# Substitutions in a nanobody against a MORN motif-containing protein

The target is a MORN motif-containing protein from Leptolyngbyaceae, and the sequence used may be just one domain of it.

Target sequence: MHFDRRFTKAAVLALASAATLYALPSMAQDKGNLPSCNRRNSGRWICVYGVKGAPDGGPYKSFEGNISNGIPNGSGVLVFTNDDRYEGTVRNGVPQGRGMFVFANGDRYEGTVKKGKPDGYGTFSFDDGSRYQGALLAGQPHGYGTFRFQDKTVYQGLFYLGQAKGQGTYKTTEVVCSGRFFSSELSGRGNCRFEDGTRYTGEFRAGIPGGRGVMRYPNGGRFAGEFRDGQPYVPGKK

The site is a strand surface rich in aromatic residues, including F126, F147 and F149. Loops around it carry the acids D127, D128, D151 and E185. The binder is a 113-residue nanobody.

Starting design: DVQLQASGGGSVQAGGSLRLSCVASQNISRFFILGWYRQVPGSQRERVALIFLAKASYAGSVEGRFTISRDNAKNSIYLQMNNLKPEDSAVYYCRALNAENYWGQGTQVTVSS

The two are predicted to dock like this:
């Protein structure tokens, strides 16, 4: 089967517009880039992909594991040309099923994988110590999830295509805000509760009171107006 | 397809300041991670600063000296580097992550003692 150059080019451009890819099956299996594979006594294979046939940084440097019809298929370890690593299930040369990525920059992913990308449910652990756990689509948060920051601040709620968008809760050491979030800048609207019993209703900025709102204090006092950085803002007064 | 163009590197004496800029070809509000990394030849690329969901975090070696920021209207990410030290000399790369992991081409920072 040969792709028409016109059809293949259009299809690849359409697919590639959404992704920087670990592997597309067709990109990994150029005949000039076929691996040299050797079978061990254990029944596992070790494949090393040709250096000369990978001028554009083809997806794989090596594979160790199961093969079928000369192609990685089953369980194994893929090392990518960018030094990313994948350990887990591989189907027709592509990470698929359950597995773990260790990215060259120090990030990790563990969970379900589809078409070479984090997809379904899993955990990203970032090199700064923060982590995301939850639903994923095509490599990014999508659906319900929890993002834990290095300082133990937590966002828990809906994501839409990588953005904190929808119903959610943002918890710091001082305040908990719940409501509707509009974007990854954590703008939103809803209610906040402070550790001292102070309550806020209104707009969020960076996950805390910011914009227009009303703050009600435990002593019965209140402030209605503009907020910045979680505090009432009164022009000309600091 | 997203292109990141980093600039603002250069040579400076220890104790000096530089401000790096990274301009994206697309709206940066759609990325859930934005950041800066650095690399010395022969070493692994290391994290300098990240923004996750409007919250910044820093490597311990730069905390208090460096500030990451963003300007969504200009599709730009910045790194303000103050009180620079010779060990801050490196190629600095900006990063943006959504479905894909995008890197800038890098900008050299050289700090003389």
């Amino acid at each position: 089967m040969h792709f028409d150059r016109r059809f293949t080019k259009a299809a690849v451009l359409a697919l590639a517009s959404a992704a920087t890819l670990y592997a597309l099956p067709s990109m990994a299996q150029d005949k000039g880039n076929l691996p040299s594979c050797n079978r061990r006594n254990s029944g596992r294979w070790i494949c090393v992909y040709g250096v000369k046939g990978a001028p554009d940084g083809g997806p794989y440097k090596s594979f160790e594991g199961n093969i079928s019809n000369g192609i990685p298929n089953g369980s194994g370890v893929l090392v990518f040309t960018n030094d990313d690593r994948y350990e887990g299930t591989v189907r027709n040369g592509v990470p698929q099923g359950r597995g773990m990525f260790v990215f060259a920059n120090g990030d990790r992913y563990e969970g379900t994988v589809k078409k070479g990308k984090p997809d379904g449910y899993g955990t990203f652990s970032f090199d700064d110590g923060s982590r995301y756990q939850g639903a994923l689509l095509a490599g990014q948060p999508h659906g319900y999830g929890t993002f834990r920051f290095q300082d133990k601040t937590v966002y828990q709620g809906l994501f839409y295509l990588g953005q904190a968008k929808g119903q959610g809760t943002y918890k710091t050491t001082e305040v908990v805000c719940s409501g509707r979030f509009f974007s990854s800048e954590l703008s939103g609207r809803g209610n906040c509760r402070f550790e001292d019993g102070t309550r806020y209703t209104g707009e969020f900025r960076a996950g805390i009171p910011g914009g227009r709102g009303v703050m009600r204090y435990p002593n019965g006092g209140r402030f209605a107006g503009e907020f910045r950085d979680g505090q009432p803002y009164v022009p000309g007064k600091k | 397809d997203v292109q990141l163009q980093a600039s603002g590197g250069g040579s400076v004496q220890a104790g000096g300041s530089l401000r790096l800029s990274c301009v994206a070809s697309q709206n940066i509000s759609r990325f859930f991670i934005l950041g800066w990394y650095r690399q010395v030849p022969g070493s692994q690329r290391e994290r300098v600063a990240l923004i996750f969901l409007a919250k910044a975090s820093y490597a311990g070696s730069v905390e208090g000296r460096f500030t990451i920021s963003r300007d969504n209207a200009k599709n730009s990410i910045y790194l303000q580097m103050n009180n620079l030290k010779p060990e801050d000399s490196a190629v600095y790369y900006c990063r943006a992550l959504n479905a894909e992991n995008y890197w800038g081409q890098g900008t050299q920072v050289t700090v003389s003692s």

Residues are numbered sequentially along each chain, not by an antibody scheme. Every structure and outcome here is computed, and no binding has been measured.

## Trial 1: S29→N/K55→M

Binder S29, in CDR1, grazes target Q163, S184 and E185. K55, in CDR2, lies against target F149 and T153 and forms a salt bridge with D151. Predicted affinity for the S29→N/K55→M variant goes down, and it has no reliable pose. Methionine cannot keep the salt bridge, a plausible cost, but either substitution could be responsible.

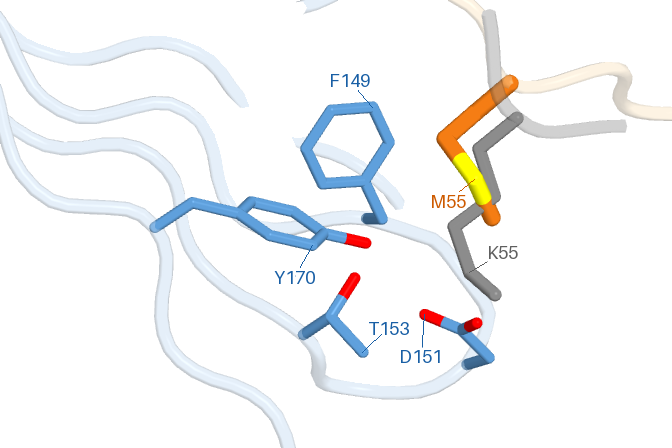
K55→M near target F149, D151 and T153, with the old side chain gray, the new one orange and target residues blue. Only one of the repeated predictions is pictured each time, with dashes for its possible hydrogen bonds; a bond that most other predictions lack is treated as absent in the text.

## Trial 2: A99→G

Binder A99, in CDR3, makes a backbone hydrogen bond to target Q140. Variant A99→G behaves as an improved binder in the prediction and is carried forward. Glycine only brushes target K117, A138, G139 and Q140, and the hydrogen bond is gone. These contacts do not explain the gain, though a smaller, more flexible residue may fit the loop better.

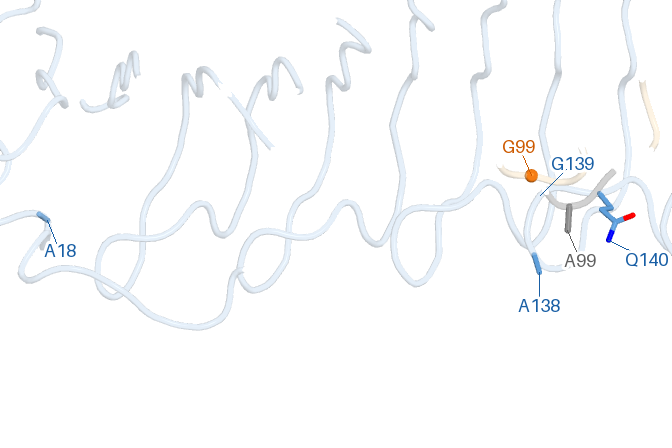
A99→G beside target A138, G139 and Q140.

## Trial 3: K55→R/R95→L

Binder K55 pairs with target D151, and R95, in CDR3, with target D107. Versus the best design so far, K55→R/R95→L is predicted to be much the weaker binder. No dependable pose emerges. Leucine removes one charge pair and arginine may distort the other, but their effects cannot be separated.

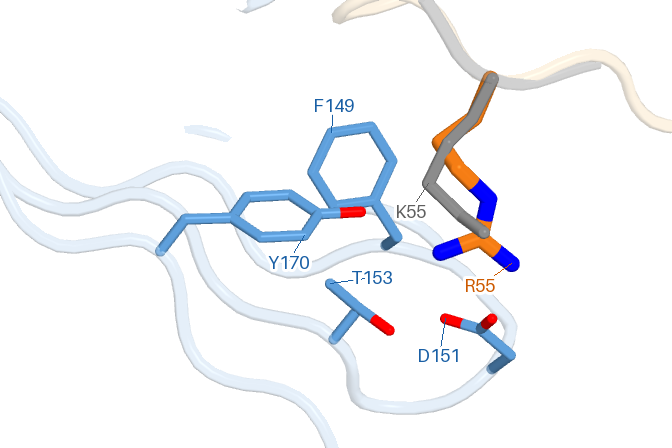
K55→R, laid onto the earlier design's pose, near target F149, D151 and T153.

## Trial 4: L53→V

Binder L53, in CDR2, nestles among target F149, A164, S184 and L186. The predicted effect of L53→V is strongly unfavorable, and the binder cannot be placed with confidence. Valine is shorter and branches next to the backbone, so it probably cannot reach into this largely hydrophobic pocket.

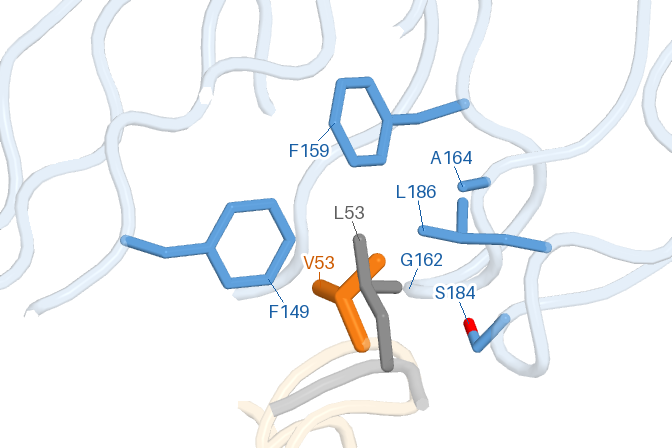
L53→V among target F149, A164, S184 and L186.

## Trial 5: F52→Y

Binder F52, in CDR2, rests on target F126, D128, F147 and F149. Carrying F52→Y, the binder is expected to attach about as firmly as before, so phenylalanine stays. Tyrosine hydrogen-bonds to target D128 and S130 and keeps F147 and F149, but leaves F126. The new bonds may merely repay the cost of taking these polar groups out of water.

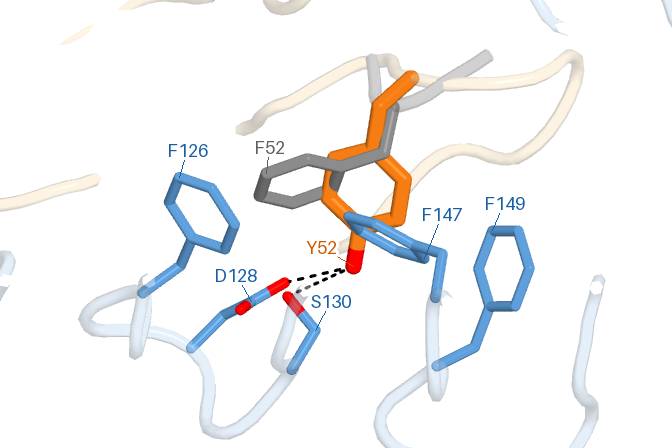
F52→Y with target F126, D128, S130, F147 and F149.

## Trial 6: F52→S

The same phenylalanine, spanning target aromatics and D128, now becomes a small polar residue. Predicted affinity for the F52→S variant goes up, and it becomes the best design so far. Serine touches only target F147. Elsewhere, binder Y37 gains a hydrogen bond to target D127, L50 meets D128 and L53 meets F147. Removing the ring may let its neighbors settle closer.

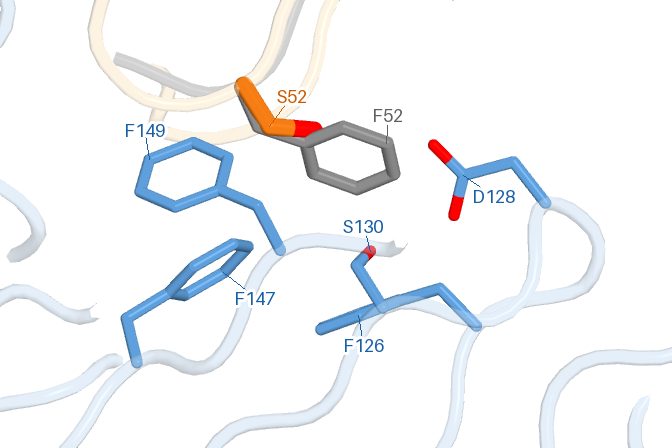
F52→S with target F126, D128, F147 and F149.

## Trial 7: N98→E

Binder N98, in CDR3, leans on target Q140. Variant N98→E is modelled as roughly equivalent to the best design so far and is not kept. Glutamate only skims Q140, while binder L53 picks up target Y155. The added charge finds no partner, which suggests a peripheral position.

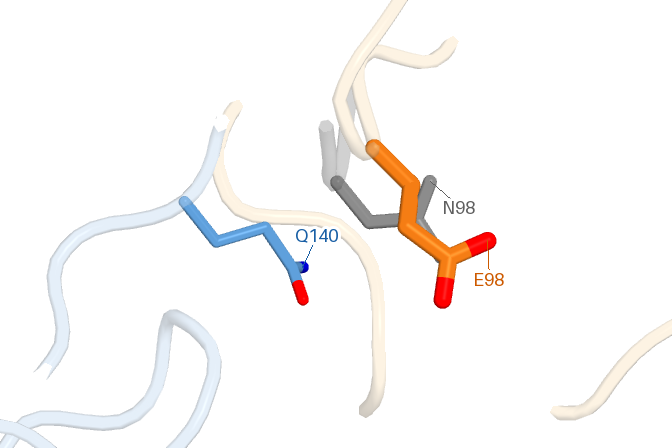
N98→E beside target Q140.

## Trial 8: S57→D

Binder S57, in CDR2, sits against target D128 and hydrogen-bonds to it. The S57→D variant is predicted to be a far weaker binder than the best design so far, with no trustworthy pose. The likely cause is that a hydrogen-bond donor gives way to a negative charge facing another negative charge.

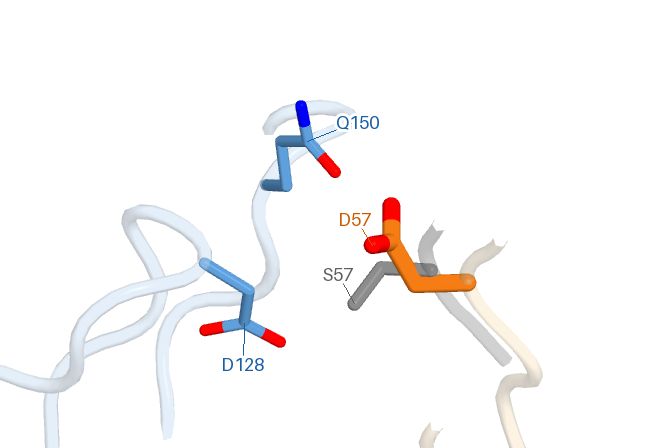
S57→D near target D128 and Q150.

## Trial 9: L53→F

Binder L53 now contacts target F147, F149, F159, S184 and L186. L53→F has essentially no predicted effect, and leucine is retained. Phenylalanine keeps those partners and adds target A164, while binder S52 reaches F149. The pocket appears to accept a larger hydrophobic group without rewarding it.

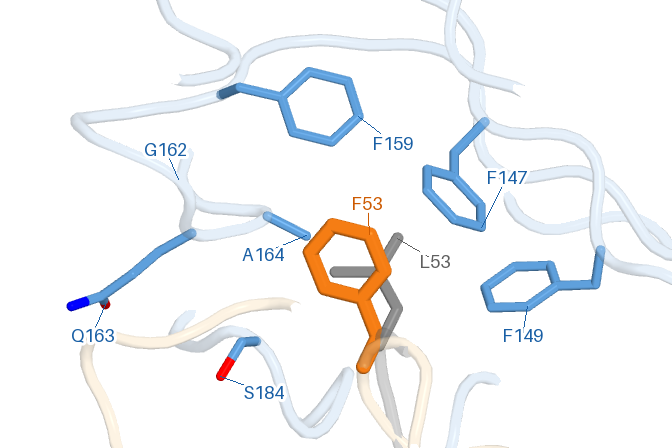
L53→F among target F147, F149, F159, A164 and S184.

## Trial 10: L53→V

Valine again replaces the leucine that lies between target F147, F149, F159, S184 and L186, this time with serine at binder position 52. Carrying L53→V, the binder is expected to attach much less firmly. Its pose is again uncertain. With leucine and phenylalanine both tolerated, insufficient reach remains the likeliest explanation.

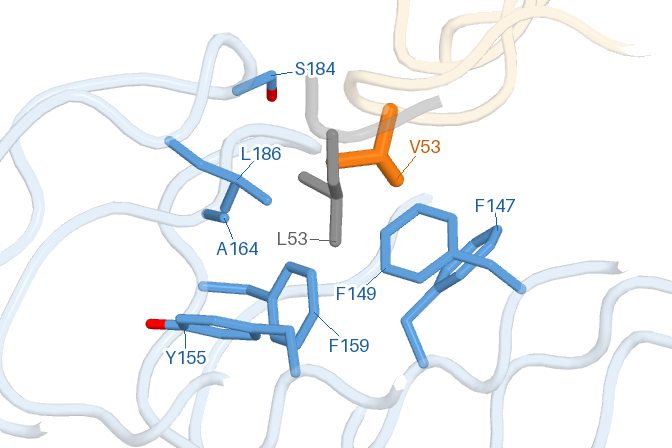
L53→V among target F147, F149, F159, S184 and L186.

## Trial 11: A54→H

Binder A54, in CDR2, touches target E185 and A206 and shares a backbone hydrogen bond with S184. Predicted affinity for the A54→H variant falls sharply. Histidine keeps E185 and A206, adds target F149 and L186, and hydrogen-bonds to Y170. However, the backbone bond disappears and binder L53 loses L186. The ring probably pushes CDR2 out of its close fit, at a cost the added contacts cannot offset.

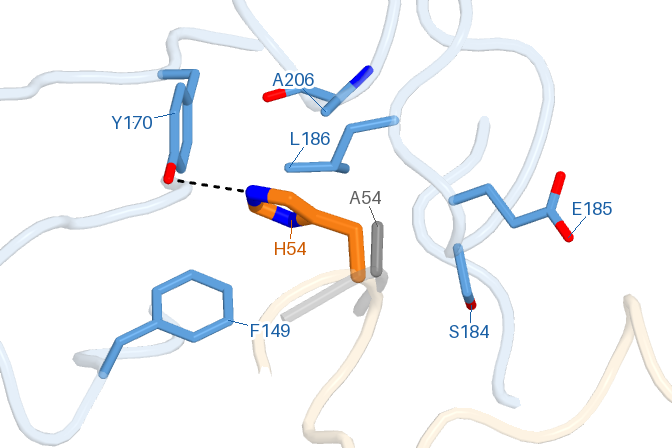
A54→H with target Y170, S184, E185, L186 and A206.

## Trial 12: S52→R

Binder S52 lies against target F147. Variant S52→R behaves as a severely compromised binder in the prediction, and no convincing pose is found. Since aromatic rings fit here, size alone is an unlikely explanation. Burying a long, charged side chain among the target's aromatics may be too costly, despite the acids nearby.

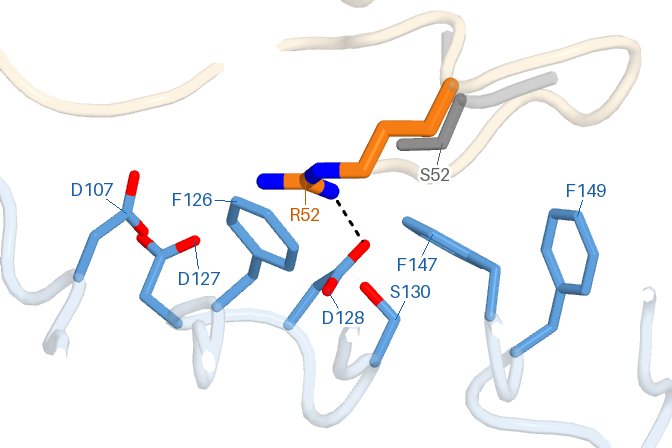
S52→R near target F126, D127, D128, F147 and F149.

## Trial 13: G99→R

Binder G99 lightly touches target A138, G139 and Q140. Versus the best design so far, G99→R is predicted to be much the weaker binder, and its placement is unreliable. Given that glycine also outperforms alanine, space is probably tight. Repulsion from target K117 could add to the penalty.

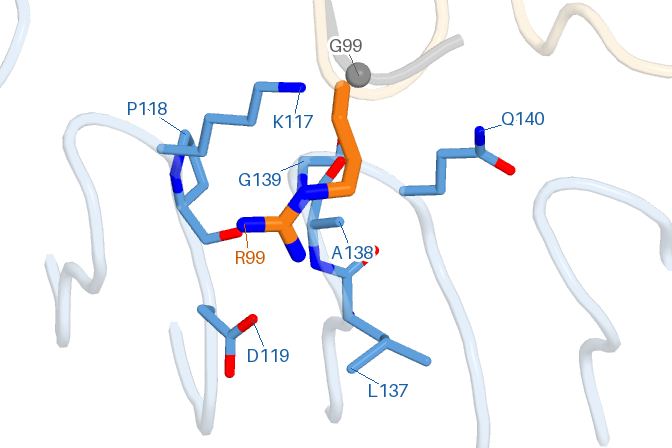
G99→R, laid onto the earlier design's pose, near target K117, A138, G139 and Q140.

## Trial 14: F32→W

Binder F32, in CDR1, rests on target F126 and P141. The predicted effect of F32→W is favorable, making this the best design so far. Tryptophan keeps both partners and extends to target F124, Y132, F147 and G162. Binder I33 gains F147, and S29 forms a backbone hydrogen bond to target Q163. The larger ring probably covers the aromatic surface more fully, outweighing the loss of binder Y37's hydrogen bonds to target N105 and D127.

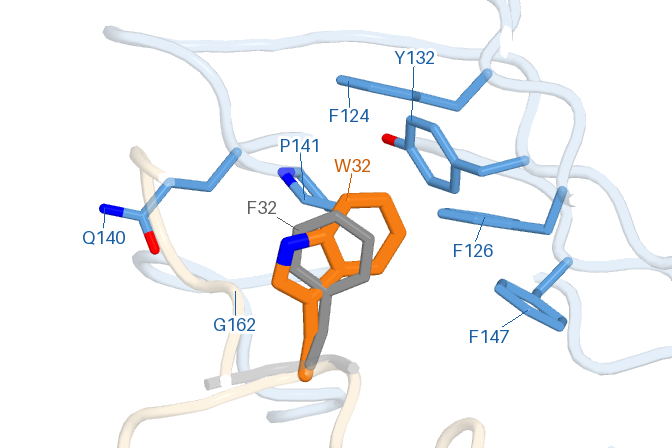
F32→W with target F124, F126, Y132, P141, F147 and G162.

## Trial 15: R30→N/N98→S

Binder R30, in CDR1, grazes target Q140, L161 and Q163, while N98 grazes G139 and Q140. Carrying R30→N/N98→S, the binder is expected to attach more firmly, and both substitutions are kept. N30 brushes only Q163, S98 has the same faint contacts as its predecessor, and binder W32 now meets target Q140. Trimming the rim may help the tryptophan settle, but neither substitution can be credited alone.

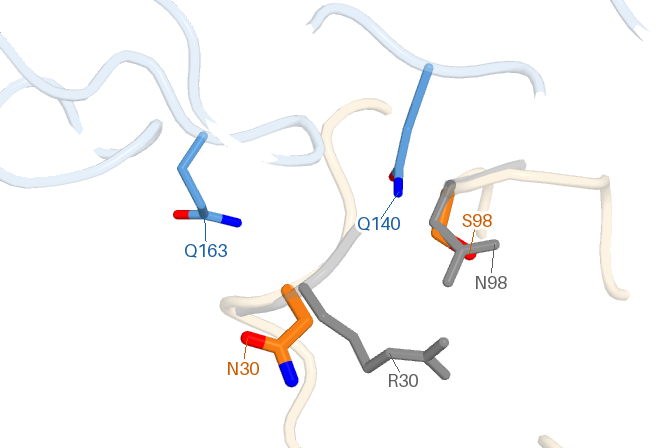
R30→N/N98→S near target Q140 and Q163.

## Trial 16: S57→T

Binder S57 still hydrogen-bonds to target D128 and lies against it. Predicted affinity for the S57→T variant stays about the same, so serine remains. Threonine preserves both interactions, and binder L53 gains target Y155. Set beside the aspartate result, this suggests that a neutral hydroxyl is what suits the position.

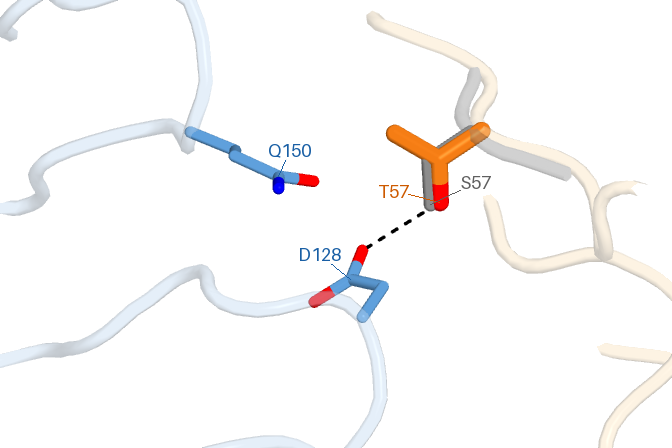
S57→T near target D128 and Q150.

## Trial 17: R95→Q

Binder R95 forms a salt bridge with target D107. Variant R95→Q is modelled as a poorer binder and is dropped. Glutamine makes only glancing contact with target N105 and D107. Binder Y37 gains a hydrogen bond and packing with N105, but W32 loses Q140. The missing charge pair is the likely cost, consistent with the earlier variant containing R95→L.

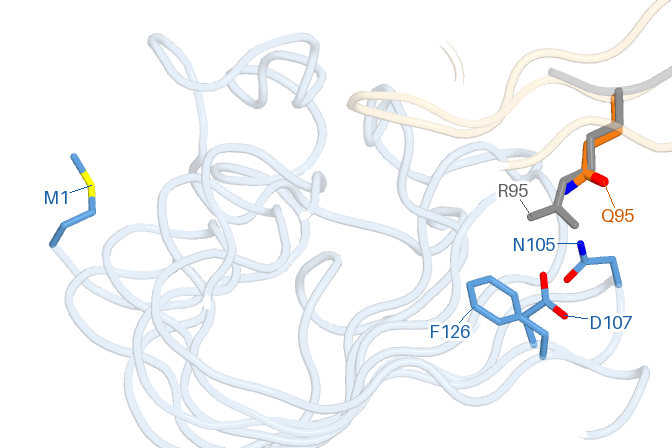
R95→Q near target N105, D107 and F126.

## What this target wants from a binder

The best design overall comes from trial 15 and carries R30→N/F32→W/F52→S/N98→S/A99→G. It is predicted to bind far better than the start, with a confidently modelled interface.

Final design: DVQLQASGGGSVQAGGSLRLSCVASQNISNFWILGWYRQVPGSQRERVALISLAKASYAGSVEGRFTISRDNAKNSIYLQMNNLKPEDSAVYYCRALSGENYWGQGTQVTVSS

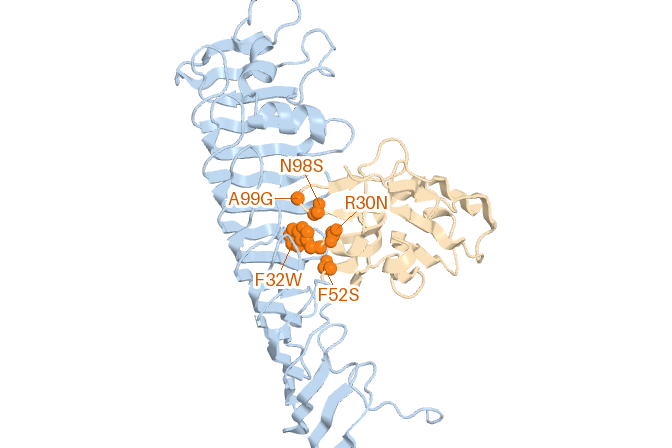
The final complex, with the target pale blue, the binder pale orange and side chains that differ from the start as orange spheres.

The predictions favor large hydrophobic side chains at binder positions 32 and 53. Tryptophan at 32 covers the target surface around F124, F126, Y132 and F147. Leucine or phenylalanine at 53 reaches the pocket by target F149 and L186. Small residues are favored where the fit seems close: serine at 52, alanine at 54 and glycine at 99. N30 and S98 are supported only as a pair.

Around this core, the predictions favor complementing the target's acids, with arginine at binder position 95 for D107 and serine or threonine at 57 for D128. The final model also pairs binder K55 with target D151, R47 with D127, R70 with E185 and E100 with K117, though none of these binder residues is tested alone.

The predictions argue against valine at 53, histidine at 54, arginine at 52 or 99, aspartate at 57 and loss of the positive charge at 95. Extra contacts alone are a poor guide, as tyrosine at 52 and histidine at 54 both add hydrogen bonds from their side chains without improving predicted binding.